Nanobody design against HypA

The target was the archaeal hydrogenase maturation factor HypA: MHDAVIAKSILRDLEQYGSIKKAYLEIGELFGIEPDHLLEHLKEVSDIEFDVVQSKSEVICKDCKFKGQANITMRMHDFVLYDCPKCGSSVEVIKGDKIIIVKVEK

Starting nanobody, numbered sequentially along the chain: QVQLQESGGGLVQAGGSLRLSCAASAALGRFDAVGWYRQAPGKERAAAAAATRKGVQQAADSVKGRFTISRDNAKNTVYLQMNSLKPEDTAVYYCAAYGRDDTSSLYWGQGTQVTVSS

A model of the two together, with the target as the first chain:
Amino acid sequence: MHDAVIAKSILRDLEQYGSIKKAYLEIGELFGIEPDHLLEHLKEVSDIEFDVVQSKSEVICKDCKFKGQANITMRMHDFVLYDCPKCGSSVEVIKGDKIIIVKVEK
Amino acid sequence: QVQLQESGGGLVQAGGSLRLSCAASAALGRFDAVGWYRQAPGKERAAAAAATRKGVQQAADSVKGRFTISRDNAKNTVYLQMNSLKPEDTAVYYCAAYGRDDTSSLYWGQGTQVTVSS
């Protein structure tokens, strides 16, 4: 259900590129959908070929000033639980919490 | 060997609040995360909210701003405060605890029914 809504949103965003044959997507590791699950839903609703890869996060800890990749404590279907790898406090996400269209091929 | 026992479920009017409790038979500090899952009629069990040992928490979009996890380490008890309840929140709620290096190390409670009437 969640994955289908995400898939539709991606297809809406792709309309700006006109007719395309292939799209390359990057899923941040802190985004709550697995690449394989997203790909499955995209195939159900589109003839476009998709390449989907997962990317690393970058976060900043306000408490200890750590900057780097988040510590992922647990990955769930709908969300990712994560914190600072140095002190365990909450972090501000700089990147890795979104799905990005990297490029398209027409 | 860890046992989790939920309590606090029941029938509540839309807009109301409930607080669920989950008593653990072992110290909560042994787990990397604790959380609450729910299963609505005809749907898959889904995560509602979870928190790390230090209290960093995340919730599903459908309950953000309405559900909050807290814990009392002295009582080995995890709480789920549910506010502004909607009929869509009707489900069996399960407490879960996760091992330090094993995200599939799942200790589950038996579940407690929450029913929200319109």
């Amino acid at each position: 259900m969640h994955d289908a809504v995400i898939a539709k949103s991606i297809l809406r965003d792709l309309e700006q590129y006109g007719s395309i044959k292939k799209a390359y997507l990057e899923i941040g590791e802190l985004f709550g959908i697995e690449p394989d699950h997203l790909l499955e839903h995209l195939k159900e609703v589109s003839d476009i070929e998709f390449d989907v890869v997962q990317s690393k996060s970058e976060v900043i800890c306000k408490d200890c000033k750590f900057k780097g990749q988040a510590n992922i404590t647990m990955r769930m279907h709908d969300f990712v639980l994560y914190d600072c790898p140095k002190c365990g406090s909450s972090v501000e996400v700089i990147k890795g919490d979104k799905i990005i269209i990297v490029k398209v091929e027409k | 060997q860890v046992q989790l026992q939920e309590s606090g479920g029941g029938l509540v009017q839309a807009g109301g609040s409930l607080r669920l409790s989950c008593a653990a038979s072992a110290a909560l500090g042994r787990f990397d995360a604790v959380g609450w899952y729910r299963q609505a009629p005809g749907k898959e069990r889904a995560a509602a909210a979870a928190a790390t040992r230090k209290g960093v928490q995340q919730a599903a979009d459908s309950v953000k701003g309405r559900f909050t996890i807290s814990r009392d380490n002295a009582k080995n008890t995890v709480y789920l405060q549910m506010n502004s309840l909607k009929p869509e929140d009707t489900a069996v709620y399960y407490c879960a605890a996760y091992g330090r290096d094993d995200t599939s190390s799942l200790y589950w409670g038996q579940g407690t029914q929450v029913t929200v009437s319109s």

Nothing was tested experimentally, so all structures and binding effects here are model predictions.

Round 1. The nanobody received Q58->K/Y98->T/T103->P. Q58 in CDR2 had rested on target F79; in CDR3, Y98 had rested on target M74 and T103 had no stable contact. The mutant was predicted to bind more tightly and became the parent sequence. All three new residues hydrogen-bonded to the target backbone: K58 to V80, T98 to T73, and P103, through its own backbone, to R75. P103 also lay along target I72 to M74, suggesting that CDR3 had settled against that strand.

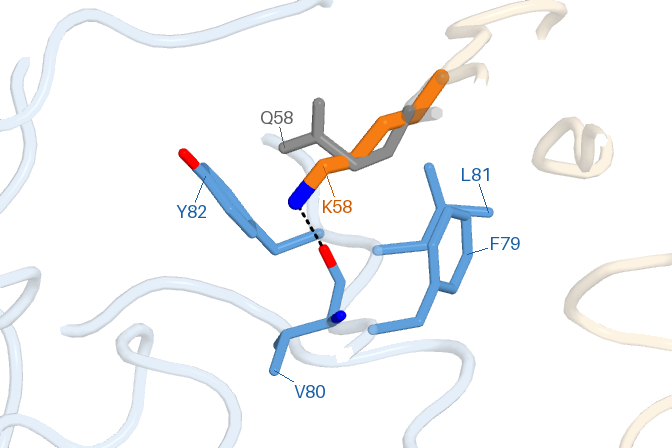
Q58->K beside target F79 to Y82, with the old side chain gray, the new one orange and target residues blue. Here and below, any dashes link polar atoms that lie close in one sampled model; only those that persist from model to model count as bonds in the text.

Round 2. D32->Y/A50->G/T52->N replaced residues touching target T73 (D32, in CDR1), F79 (A50) and T73, L81 and D83 (T52). Predicted binding was weaker. Y32 kept its contact and N52 hydrogen-bonded to target D83 and G88, but G50 only grazed the surface. Lost nonpolar packing may have outweighed the new bonds.

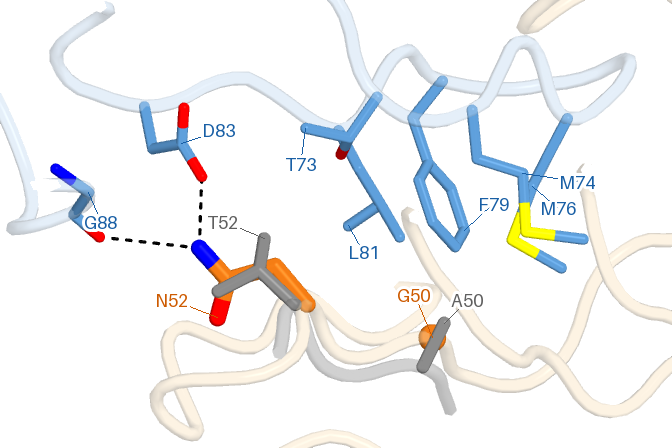
T52->N and A50->G among target residues including F79, L81 and D83.

Round 3. T98->F/P103->V/S104->D changed two contacts with the target's I72 to R75 stretch, plus a serine that grazed R75. The design was predicted to bind more weakly. F98 touched target M74 without the T73 bond, and V103 and D104 made no lasting contact, suggesting the loop had lifted away.

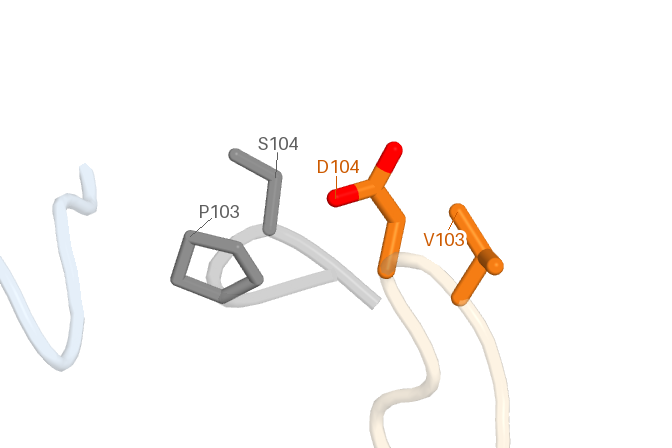
P103->V and S104->D, with the old binder overlaid on the new pose and no target residue near enough to draw.

Round 4. V34->M/Q57->M/S104->Y altered residues that only brushed target M74, L81 and R75, respectively. Predicted binding was about the same, and the parent sequence was kept. Y104 leaned on target R75, while both methionines stayed peripheral, probably too far out to matter.

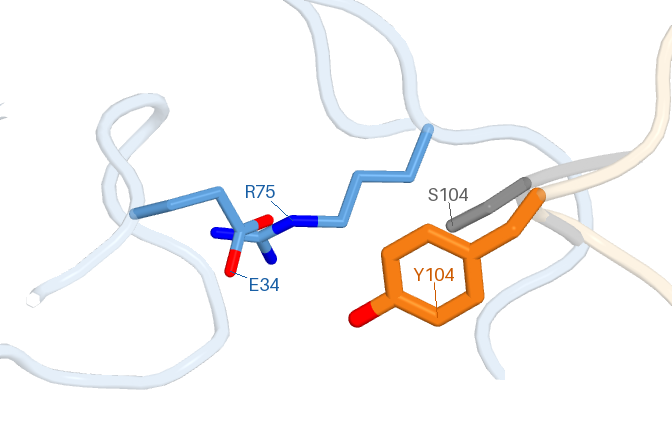
S104->Y with target E34 and R75.

Round 5. Next came V56->N/T98->A/S104->I. V56 had touched target S89 and S90, T98 had bonded to T73, and S104 had skimmed R75. The model predicted weaker binding. N56 bonded to the target Y82 backbone and I104 met R75, but A98 lacked the hydroxyl for the T73 bond, a plausible cost.

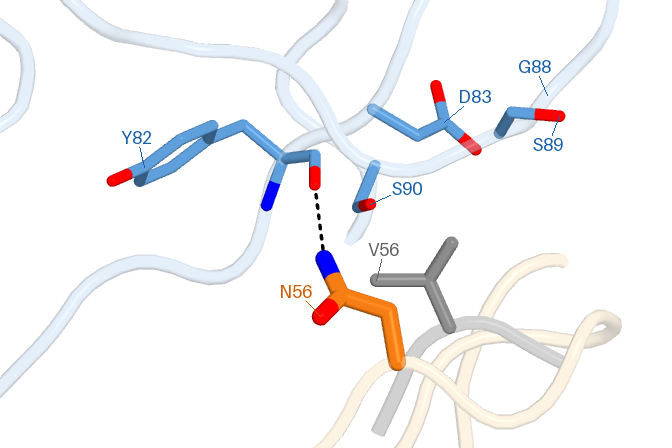
V56->N with target Y82, D83 and G88 to S90.

Round 6. D32->L/T98->L/P103->M replaced three residues that all touched target T73. This mutant was predicted to bind far more weakly. L98 lay against target T73 and M74 without a hydrogen bond, L32 hardly reached T73, and M103 lost steady contact. Hydrophobic bulk apparently could not replace the backbone bonds.

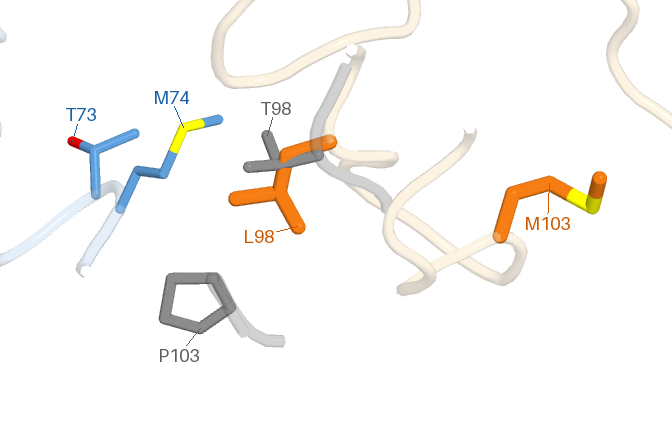
P103->M and T98->L with target T73 and M74, the old binder overlaid on the new pose.

Round 7. In K54->R/D101->G, the CDR2 lysine had rested on target G88, and the CDR3 aspartate had no stable contact. Predicted binding was tighter, and this became the parent sequence. R54 formed a salt bridge with target D83 and bonded to the C84 backbone, while binder T52 gained a hydrogen bond to D83. This polar network was the likely reason, although G101, still out of contact, could have affected the loop.

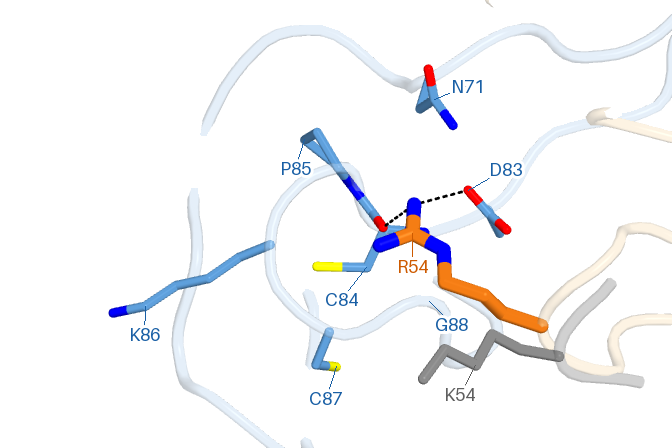
K54->R with target N71 and D83 to G88.

Round 8. A59->Q/S104->D changed an alanine with no steady contact and the serine at the edge of target R75. The predicted affinity was essentially unchanged, so neither mutation was kept. Q59 grazed target F79, and D104 formed a salt bridge with R75, perhaps too exposed to solvent to add much.

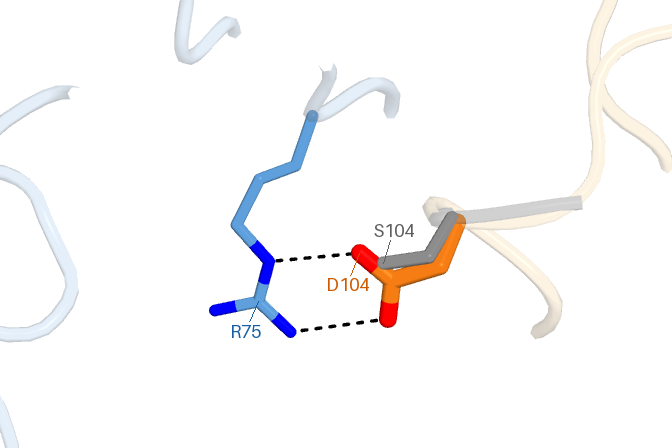
S104->D with target R75.

Round 9. R54->H/P103->L replaced the arginine bonded to target D83 and C84 and the proline bonded to R75. Binding was predicted to be much weaker. H54 kept only the target G88 contact, and L103 covered I72 to R75 without the backbone bond. Losing hydrogen bonds in both loops probably contributed.

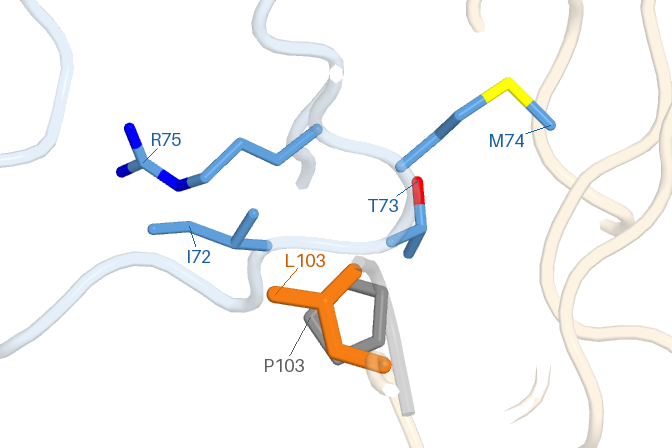
P103->L with target I72 to R75.

Round 10. The mutations were R54->M/A97->G/L106->F. R54 had paired with target D83, while in CDR3 A97 had brushed M74 and L106 had touched M76. Predicted binding stayed level, and the parent sequence remained. M54 lost the polar bonds and G97 had no steady contact, but F106 spread over target M74 to M76. That wider packing may have compensated; either way, the salt bridge appeared dispensable here.

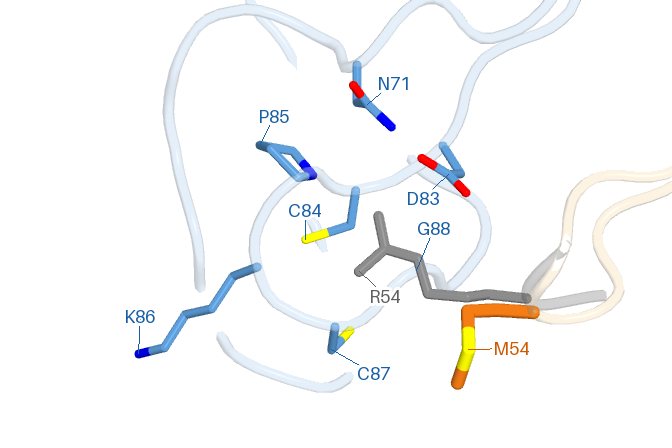
R54->M with target N71 and D83 to G88.

Round 11. A33->F/R54->W changed a CDR1 alanine lying against target T73 and M74, along with the D83-bound arginine. The design was predicted to bind far more weakly. No reliable pose emerged, so contacts could not explain it, though a ring may not have fitted in the alanine's space.

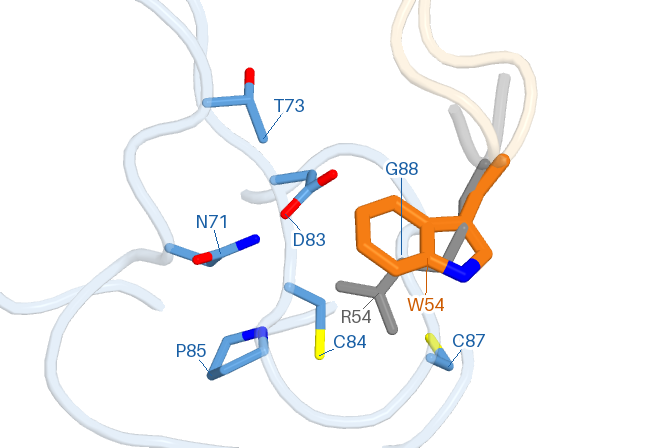
R54->W with target residues including D83, C84 and G88.

Round 12. A51->V/R54->K/P103->F replaced a CDR2 residue skimming target L81 and the residues bonded to D83 and R75. Weaker binding was predicted. V51 stayed marginal, F103 touched the strand without the backbone bond, and both K54 and binder T52 missed target D83. Keeping the positive charge was apparently insufficient to hold that network.

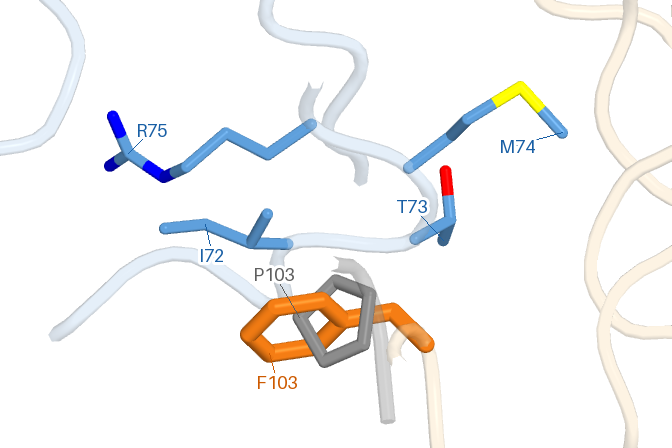
P103->F with target I72 to R75.

Round 13. K58->D/T98->S changed the residues bonded to the backbones of target V80 and T73. The prediction showed no real change in binding, and the parent sequence stood. S98 kept the T73 bond, suggesting that a small hydroxyl side chain sufficed. D58 still touched target F79 but lost the V80 bond, possibly offset by a new bond from binder framework Y37 to the target M76 backbone.

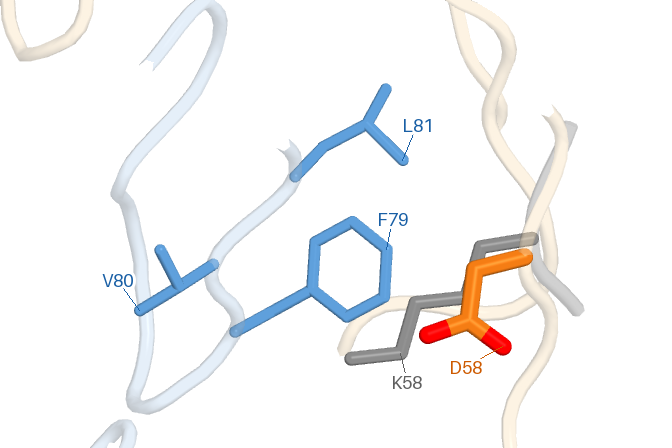
K58->D with target F79 to L81.

Round 14. Q57->T/T98->Y/P103->T altered a marginal contact with target L81 and the two CDR3 residues bonded to T73 and R75. Predicted binding weakened sharply. T57 stayed peripheral, Y98 bonded to the target R75 backbone instead of T73, and T103 lost steady contact. Restoring the starting residues at 98 and 103 seemingly undid the fit along the strand.

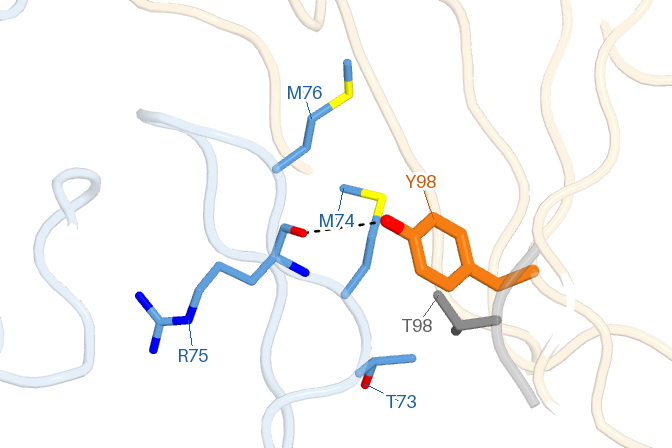
T98->Y with target T73 to M76.

Round 15. T52->E/L106->T replaced the threonine that touched target T73 and L81 and bonded to D83, and the leucine on M76. The mutant was predicted to bind much more weakly. With no trustworthy pose, the cause was uncertain, but glutamate could have repelled target D83, and threonine offered less nonpolar surface to M76.

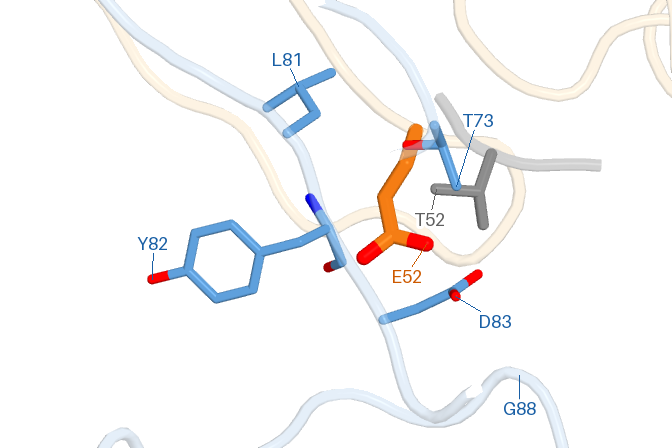
T52->E with target T73, L81 to D83 and G88.

Round 16. In D32->N/G35->V/A51->T, D32 had touched target T73, while G35 in CDR1 and A51 had grazed M74 and L81. Far weaker binding was predicted. V35 pressed on target M74 and T51 stayed marginal, but N32 and binder A33 slipped from T73, and binder T52 left D83. Added bulk at 35 may have displaced the strand.

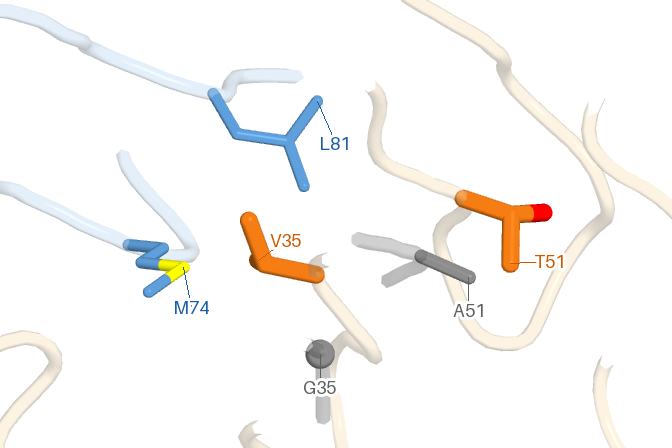
G35->V and A51->T with target M74 and L81.

Round 17. D32->A/K58->S/S104->V changed residues touching target T73, bonding to V80 and brushing R75, respectively. The design was predicted to bind more weakly. A32, S58 and V104 touched target T73, F79 and R75, but the V80 bond was gone. Binder T52 and R54 also lost their bonds to target D83, an indirect change that may have contributed.

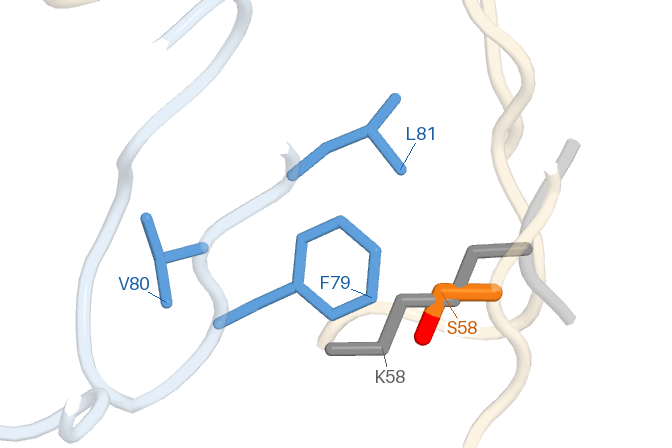
K58->S with target F79 to L81.

The best design came from round 7 and carried K54->R/Q58->K/Y98->T/D101->G/T103->P. It was predicted to bind far more tightly than the start, with moderate confidence in the modelled interface.

Final sequence: QVQLQESGGGLVQAGGSLRLSCAASAALGRFDAVGWYRQAPGKERAAAAAATRRGVQKAADSVKGRFTISRDNAKNTVYLQMNSLKPEDTAVYYCAATGRGDPSSLYWGQGTQVTVSS

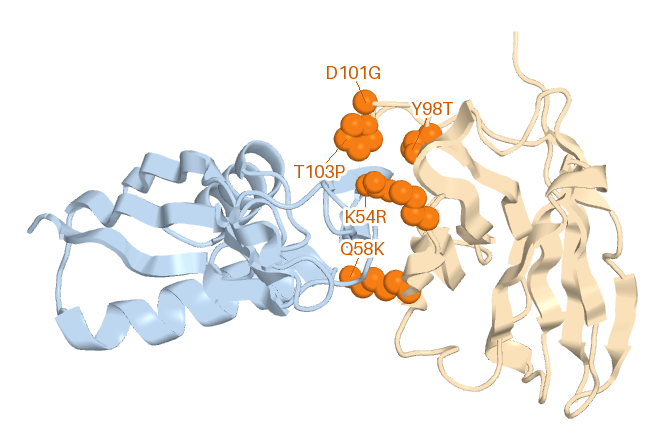
The final complex, with the target pale blue, the binder pale orange and side chains that differ from the start as orange spheres.

Overall, the predictions favored a binder that hydrogen-bonded to the backbone of HypA's I72 to R75 stretch, using a small hydroxyl side chain (T or S) at 98 and proline at 103. Binder A33, Y37, A47, A50, K58, L106 and W108 covered target M74, M76 and F79, and phenylalanine was tolerated at 106. Target D83 suited threonine at 52 and arginine at 54, although methionine at 54 held level alongside F106. Extra contacts from binder position 104 brought no predicted gain.

Because mutations were always combined, individual effects remained inferences. The predictions argued against replacing P103 or losing the T73 bond from position 98 and, more tentatively, against bulk at 33 or 35 and an acid at 52.